Q: A tyrosine sits on a strand of the target, a right-handed parallel beta-helix repeat-containing protein from Burkholderiaceae, and a 74-residue minibinder is modelled against it.

The target is: MVLDTSFGVKGDGTTNDRKALQAAIDGSVGQILLITGKSRIDMAGLDLRNKSHIRFADGASIKLLSYNAEVYQMIRVWDVDGVVIENAYIDGSKELNSSKTGEWGMGISINGATNLTIDGATTINCWGDGIYLDNSCSGSNAYSKNITINNHHAIGCRRQGMSVGSVSGLTLNSPIWENIGGTAPGAGIDFEPDNNQTVLENIKINSPTSKNCAGPGIQIWLSSFPSNVKKTVNIAITNHVDQGSKVAAFSVQALPSGSNCTGAITSTNPVWGRSLSSAYIFADWDPSGPKVTVTNPK

The starting binder is: MEEIMKIKMPFKNPEIGDKVYEKLEKVFKEKGMDATLIPNKKDGKVNEIIILVNIDSESVEEVFDIFLEIIRSV

Predicted complex (target, then binder):
């Protein structure tokens, strides 16, 4: 285990620690890097490496300094394998952004990553999403694969608690997405591929809570997903609890007819009856597309 | 407090909205479903269907089974 202070990280709540934290990440590969203090960083963000293992001590955090931007990623998990992130506390400082526009400030950005584990991460007040998950942005379009995220808590992020544009093998256990809003869609989690070079395969969401989201608690929106190549969508959601999401607890929409998509989307044992608006929205879905099933709703 | 589950089905194509509503109304009547169907119309065509069902109803899962099957049939 290596302390971040060994690389000159101050963790004093005021010093810009970005360069020192990046040096700590680079110099600690093969060991656990312990984040010990309350660090501030600028929008250049931090790149994780193959086999990076980052652990936050209790009360440790990384928070953005004041900024004026439409786009950032505080932590990048880009084109790397075998990363572990434990107990992260990531604050996107939305109250300190002087921009009036934009929506792509991400807490943790996952692009083309394989065999990733995130345990107990809190991502708050991001200009966009708490967690963003998609293909490699290096031009290869390599899928992110084998992603496990346990006990993620997203609070007060403007666009989503989490976004999924593409993945093959995703397990989410006990995520909480709360008080999401400020820019559309405002979802707890949004499955919304941006292009047809993406996949949504073998996705399991266990015991998610969506609370006070301005949009849907869980959204599936597949307007850009279809291609000339057959795709199979597999998303299984169990024990979803929604509490007061404004648009719906669960929304499944926008898969055009003739989509060339198959598979299944299931929600089992959801508790939606305490939603303040719709429990469920279903619209504009290819009749031959993935079969949507809801079992034992309450 | 009575808890009502609200299901919302907007339709971009109002001809599909009319067909779905017609089938839903027929099946719900035939089965005596403990649920309310509300057609919202634009220009005389169904552009949205709302289903209201008491969460404590024994019919809740069957409501989901019926409307999801009807959607796939059109």
């Amino acid at each position: 285990m290596v302390l971040d202070t060994s690389f000159g990280v101050k963790g004093d709540g005021t010093t810009n620690d970005r360069k020192a934290l990046q040096a700590a990440i680079d110099g600690s590969v093969g060991q656990i890097l312990l984040i010990t203090g309350k660090s501030r960083i600028d929008m250049a963000g931090l790149d994780l490496r193959n086999k990076s293992h980052i652990r936050f001590a209790d009360g440790a955090s990384i928070k953005l300094l004041s900024y004026n931007a439409e786009v950032y990623q505080m932590i990048r998990v880009w084109d790397v394998d075998g990363v572990v992130i434990e107990n992260a506390y990531i604050d996107g400082s939305k109250e300190l952004n002087s921009s009036k526009t934009g929506e792509w400030g991400m807490g943790i950005s996952i692009n083309g990553a394989t065999n990733l584990t995130i345990d107990g991460a809190t991502t708050i007040n991001c200009w966009g999403d708490g967690i963003y998950l998609d293909n490699s942005c290096s031009g290869s379009n390599a899928y992110s694969k084998n992603i496990t995220i346990n006990n993620h808590h997203a609070i007060g992020c403007r666009r989503q608690g989490m976004s999924v544009g593409s993945v093959s093998g995703l397990t989410l256990n006990s995520p909480i997405w709360e008080n999401i809003g400020g820019t559309a869609p405002g979802a707890g989690i949004d499955f919304e591929p941006d292009n047809n070079q993406t996949v949504l395969e073998n996705i399991k969401i266990n015991s998610p809570t969506s609370k006070n989201c301005a949009g849907p608690g869980i959204q599936i929106w597949l307007s850009s997903f279809p291609s000339n190549v057959k795709k199979t969508v597999n998303i299984a959601i169990t024990n979803h609890v929604d509490q007061g999401s404004k648009v719906a607890a669960f929304s499944v929409q926008a898969l055009p007819s003739g989509s060339n998509c198959t598979g299944a989307i299931t929600s089992t044992n959801p508790v939606w009856g305490r939603s303040l608006s719709s429990a469920y929205i279903f619209a504009d879905w290819d009749p031959s597309g993935p079969k949507v099933t809801v079992t034992n709703p309450k | 407090m009575e808890e009502i589950m609200k299901i919302k089905m907007p339709f971009k194509n109002p001809e599909i909205g009319d067909k779905v509503y017609e089938k839903l109304e027929k099946v719900f009547k035939e089965k005596g479903m403990d649920a309310t169907l509300i057609p919202n119309k634009k220009d005389g065509k169904v552009n949205e269907i709302i289903i209201l069902v008491n969460i404590d109803s024994e019919s809740v899962e069957e409501v989901f089974d019926i409307f999801l099957e009807i959607i796939r049939s059109v």

How should I read the outcomes?

A: Every structure and verdict reflects how a prediction model sees the interface, and none is a laboratory measurement. That tyrosine is Y280. Residues numbered above 270 are the target's, and those up to 74 are the binder's. Each step is compared with the parent sequence, the best design so far.

Q: What does F11->Y, in a binder loop, do?

A: It gives a predicted loss. F11 only grazes the target's D284, and tyrosine makes no lasting contact, so the contacts explain little.

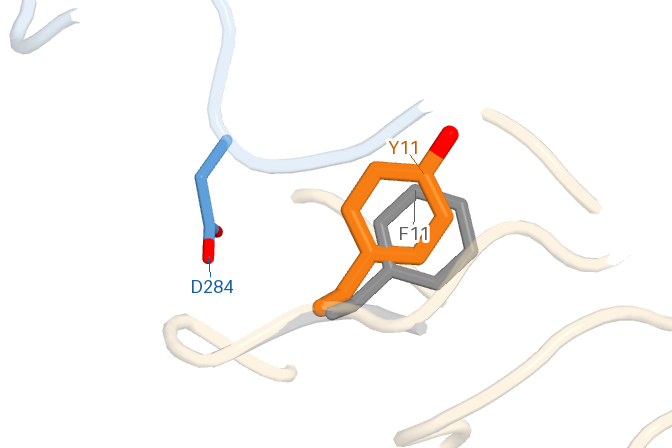
F11->Y beside D284, with the old side chain gray, the new one orange and target residues blue. Here and below, any dashes link polar atoms that lie close in one sampled model; the discussion ignores those that don't recur across predictions.

Q: And L68->F, in the binder's second helix?

A: The design is less likely to bind, by the model. Leucine rests against F282 and V292, while phenylalanine keeps only V292. Binder R72 also loses its hydrogen bonds to the backbone of P287, G289 and P290, suggesting that the rigid ring fits poorly.

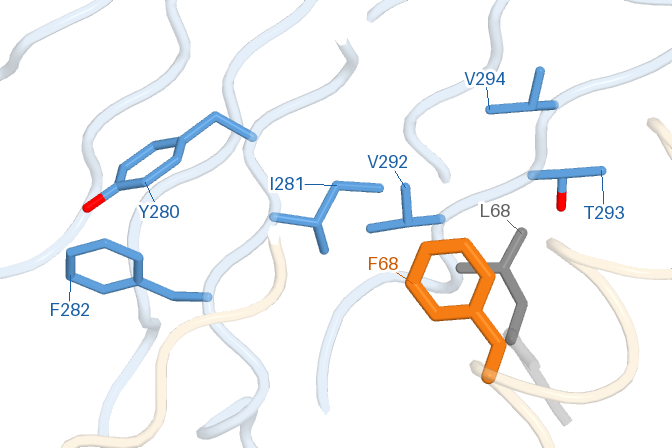
L68->F with target residues Y280, I281, F282, V292, T293 and V294.

Q: What about M5->Y + I7->F + K12->H + I71->W?

A: A large predicted loss, with no reliable placement of the binder. In the parent sequence, M5 meets A279, P297 and K298, I7 meets Y280, K12 meets D284 and I71 meets F282. The new rings may crowd the interface, but no single mutation can be blamed.

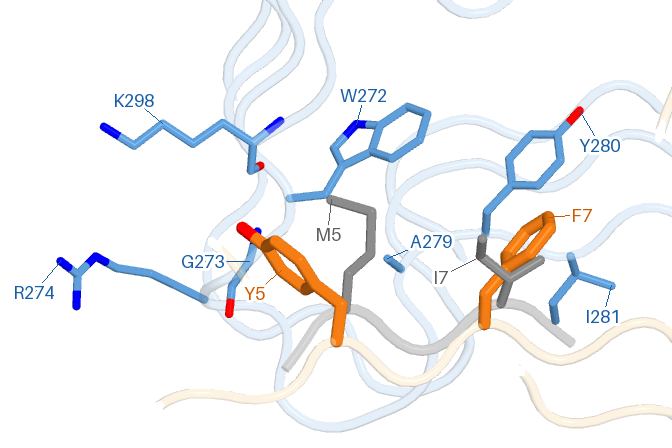
M5->Y + I7->F overlaid on the parent's pose, near target residues including W272, A279, Y280 and K298.

Q: How does F64->G, in the second helix, fare?

A: The model finds it far less likely to bind and cannot settle on a pose. F64 nestles among W272, Y280, V294 and P297. Glycine has no side chain to cover this hydrophobic patch, and it may also loosen the helix.

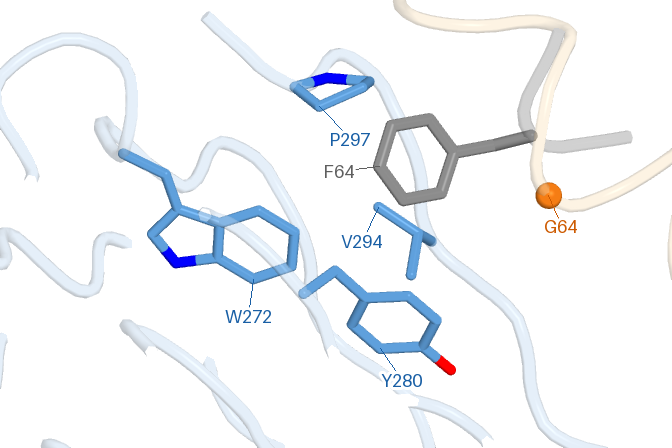
F64->G overlaid on the parent's pose, with target W272, Y280, V294 and P297.

Q: What follows from F67->Y, a turn further along?

A: A large predicted loss. Tyrosine keeps the contact with Y280, reaches F282 and hydrogen bonds to its backbone. However, binder K6 loses its backbone bond to Y280, E61 leaves P297, and R72 loses its bond to P287. Accommodating the hydroxyl may shift the wider interface.

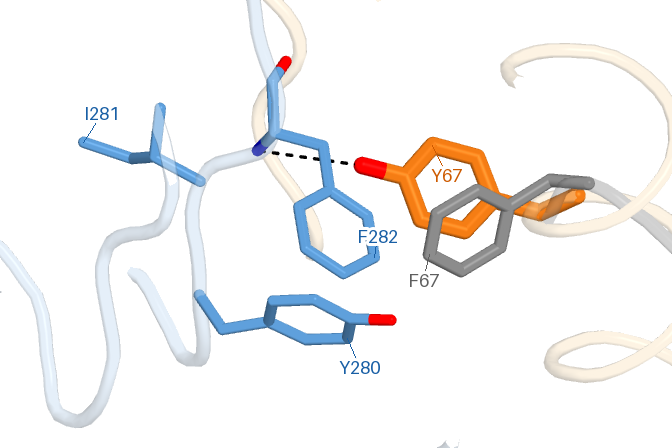
F67->Y with target Y280, I281 and F282.

Q: And I4->T + K8->E + I55->P + L68->Q?

A: This is a predicted gain, and it becomes the parent sequence. On the binder's first strand, E8 keeps the backbone pairing with Y280 and F282 and the contact with I281, adding a hydrogen bond to S278. In the loops, P55 meets R274 as well as K298, while T4 only skims the target. Q68 trades leucine's packing for a bond to the V294 backbone. Elsewhere, R72 gains bonds to V292 and T293 but loses P287 and nears the like-charged K291, and E61 leaves T295 and P297. The credit belongs to the set.

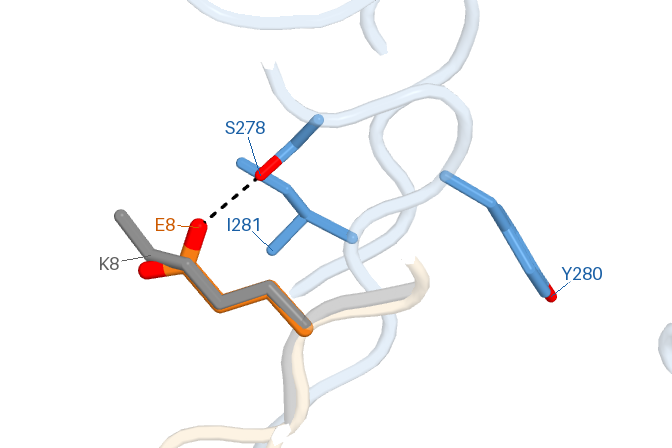
K8->E with target S278, Y280 and I281.

Q: From that parent, what does E3->K + K6->E + F11->A + P55->I do?

A: Binding becomes far less likely, by the model, and the pose is uncertain. E3 and P55 lie against R274 in the parent, K6 lies along S277 and S278, and F11 brushes D284. Lysine near R274 could be repelled, though this step does not isolate that.

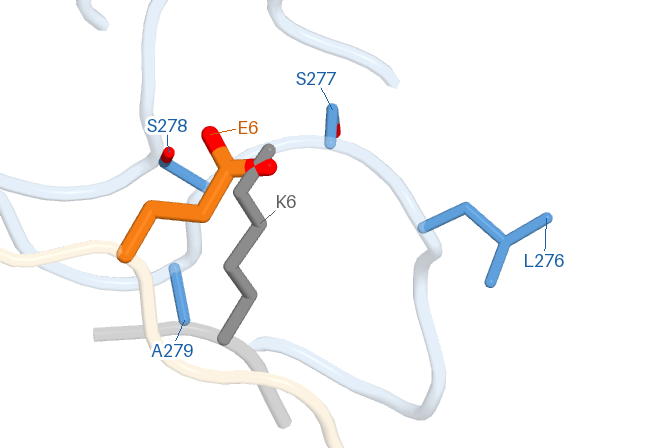
K6->E overlaid on the parent's pose, with target L276 to A279.

Q: What about E3->R + I7->V + E8->P + E61->D?

A: It brings a large predicted loss and no dependable pose. Proline lacks the amide hydrogen used in strand pairing, so it plausibly disrupts position 8's pairing with Y280 and F282. Arginine near R274, or a shorter reach from position 61 to N296, could also contribute.

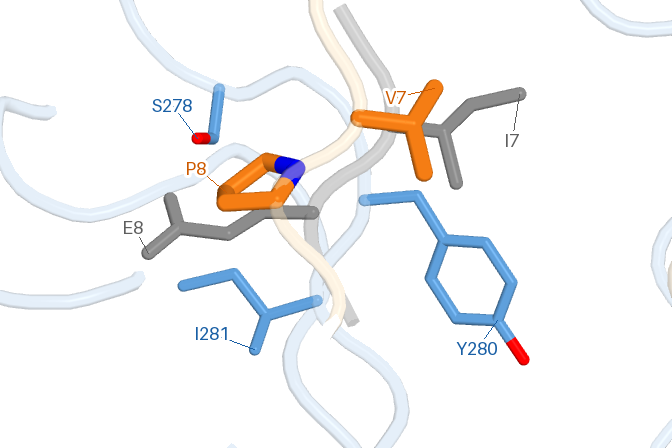
I7->V + E8->P overlaid on the parent's pose, with target S278, Y280 and I281.

Q: And E61->Q alone, in the second helix?

A: The design is more likely to bind, by the model, and is carried forward as the parent sequence. Glutamine keeps the hydrogen bond to the N296 backbone, adds one to the V294 backbone and rests on T295. Its amide can donate hydrogen bonds as well as accept them, which probably suits this exposed backbone. Meanwhile Q68 switches its bond from V294 to Y280, and R72 releases V292 and T293.

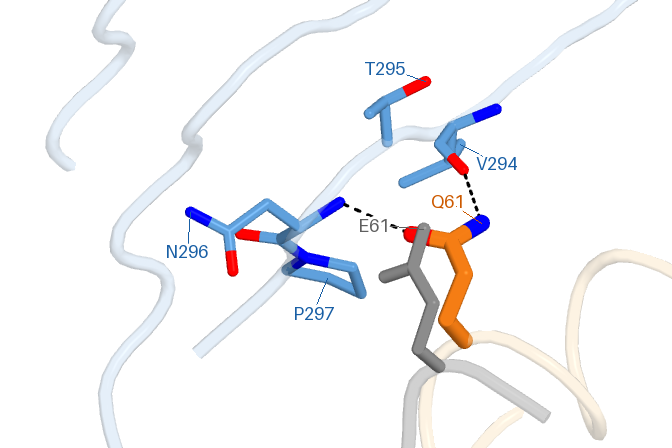
E61->Q with target V294 to P297.

Q: What does P10->K, on the first strand, change?

A: The prediction is about level, so the parent stays. Proline touches I281 and A283. Lysine keeps A283 and adds backbone bonds with F282 and D284, perhaps offset by losing I281 and by P55 leaving K298.

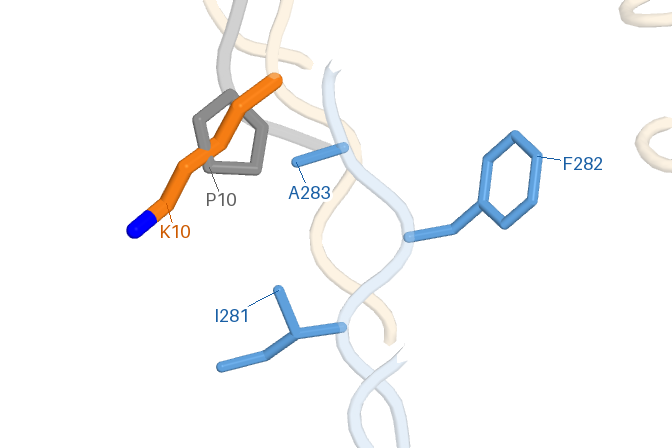
P10->K with target I281, F282 and A283.

Q: How about P10->L + E58->D + Q68->L + I71->V?

A: Neither a predicted gain nor a loss, and it is not kept. L10 makes the same backbone bonds as lysine, L68 trades the Y280 bond for packing against F282, V292 and T293, and V71 still meets F282. Position 58 has no steady contact either way. F67 gains F282, while E8 loses I281 and P55 loses K298.

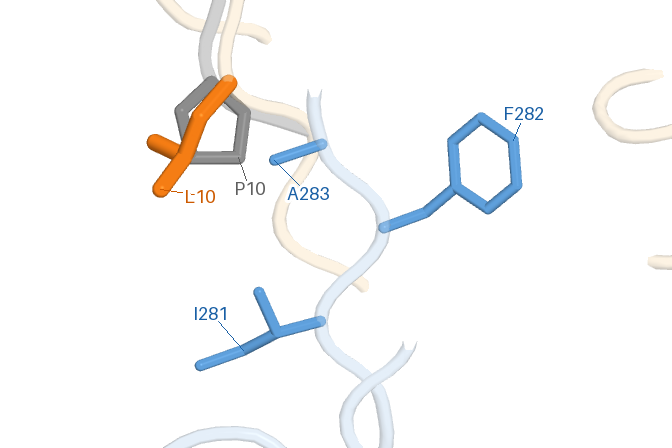
P10->L with target I281, F282 and A283.

Q: And I71->A, late in the second helix?

A: It is about as likely to bind, by the model, and the parent stands. Alanine still touches F282, F67 now joins it there, and Q68 bonds to the V292 backbone. Neighbours seem to compensate for the smaller side chain.

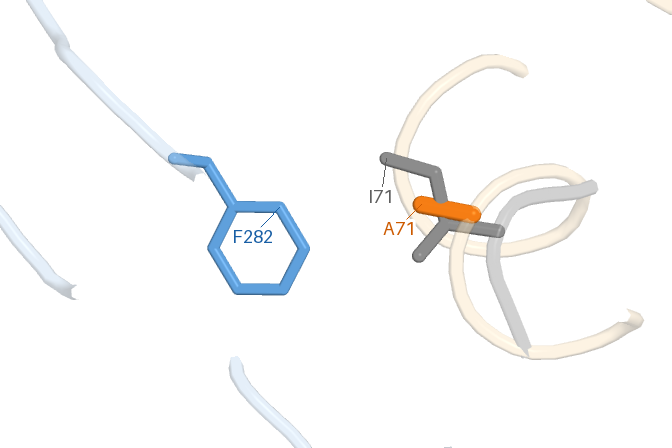
I71->A with target F282.

Q: What happens with E8->N?

A: The prediction hardly moves, so E8 stays. Asparagine loses the I281 contact but keeps the S278 bond and the strand pairing, suggesting that a negative charge is not essential here.

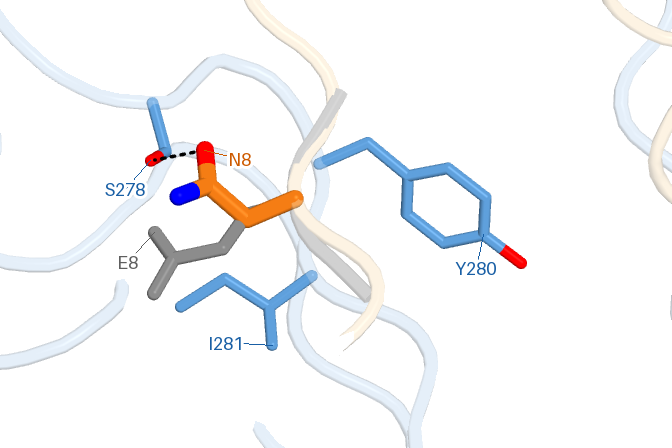
E8->N with target S278, Y280 and I281.

Q: And I7->M + E8->L + F11->H + Q61->N?

A: A large predicted loss, leaving the binder without a clear position. Leucine's side chain cannot hydrogen bond to S278, and asparagine may fall short of V294 and N296. I7 and F11 have only slight contacts in the parent, but their mutations cannot be cleared of blame.

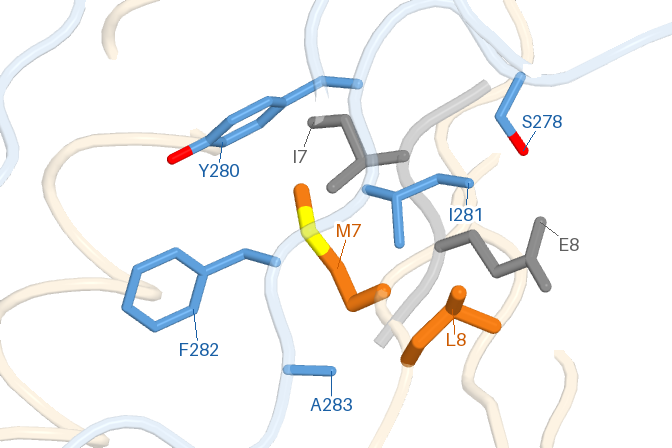
I7->M + E8->L overlaid on the parent's pose, with target S278 and Y280 to A283.

Q: What comes of T4->D + I7->M + Q68->K + R72->E?

A: By the model, it is less likely to bind. D4 stays peripheral, M7 settles against Y280, and K68 exchanges the Y280 bond for contact with V292 and T293. E72 loses arginine's bonds to the P287 and G289 backbone. Glutamate cannot donate to those carbonyls, which is one plausible cause.

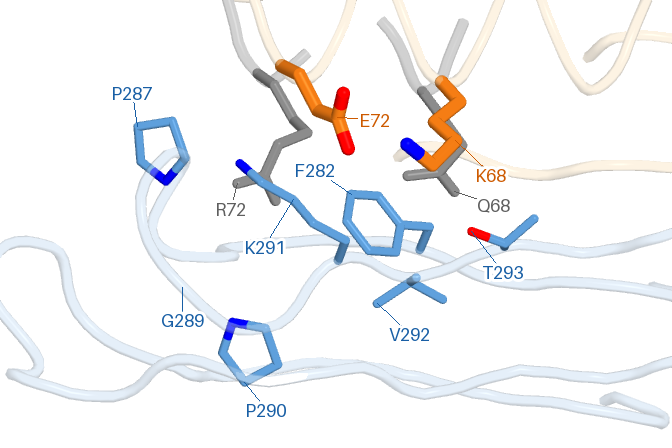
Q68->K + R72->E with target F282, P287 and G289 to T293.

Q: How does E3->S, near the binder's N terminus, do?

A: It is roughly a tie in the prediction, and the parent is retained. Serine gives up the contact with R274, which therefore looks dispensable.

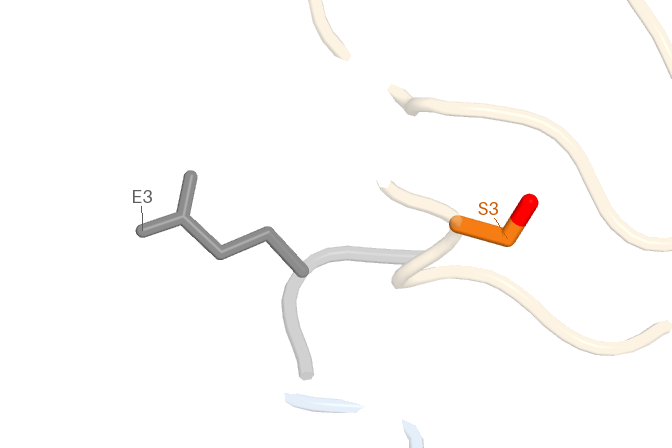
E3->S with the old binder overlaid on the new pose and no target residue close enough to draw.

Q: And M5->V + E8->D + K12->H + D56->E?

A: The predicted loss is large, and no trustworthy pose emerges. In the parent, M5 lies against W272, P297 and K298, E8 bonds to S278, K12 holds D284, and D56 forms a salt bridge with R274. Altered reach may matter, but the effects cannot be separated.

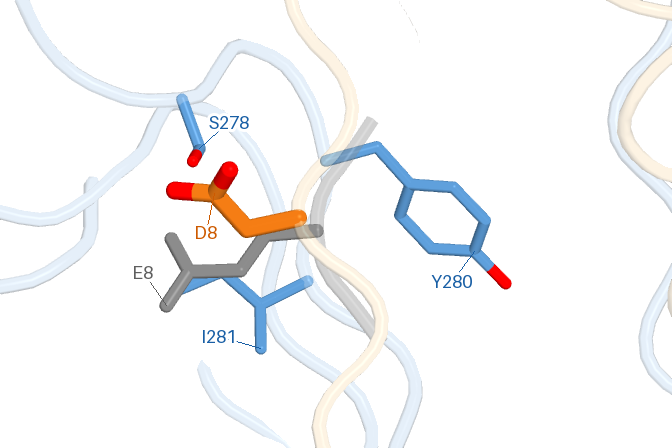
E8->D overlaid on the parent's pose, with target S278, Y280 and I281.

Q: Which design comes out best overall?

A: The one carrying I4->T + K8->E + I55->P + E61->Q + L68->Q. By the model, it is far more likely to bind than the start, and its interface is confidently predicted.

Its sequence is: MEETMKIEMPFKNPEIGDKVYEKLEKVFKEKGMDATLIPNKKDGKVNEIIILVNPDSESVQEVFDIFQEIIRSV

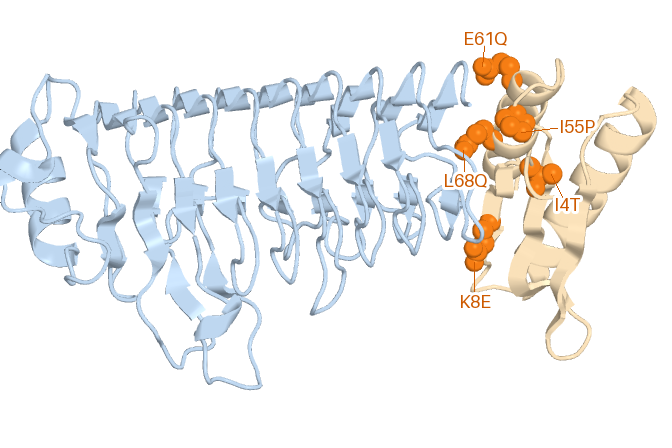
The whole final complex, with the target pale blue, the binder pale orange and side chains that differ from the start as orange spheres.

Q: What does this target want from a binder?

A: The predictions favor a strand that pairs through binder positions 6 and 8 with the backbone of A279, Y280 and F282. At 8, either glutamate or asparagine supplies a hydrogen bond to S278. Alongside, they favor a helix with phenylalanine at 64 over W272, Y280, V294 and P297, and phenylalanine at 67 against Y280. Hydrogen bond donors flank that core: glutamine at 61 for V294 and N296 and, less certainly, arginine at 72 for the loop around P287. Hydrophobic M5 and the D56 salt bridge also feature, though neither is tested alone.

Positions 3, 10 and 71 tolerate some change. The predictions disfavor glycine at 64, tyrosine at 11 or 67, and phenylalanine at 68. Proline at 8, glutamate at 72 and several added rings at once also look unfavorable, though only from combined mutations.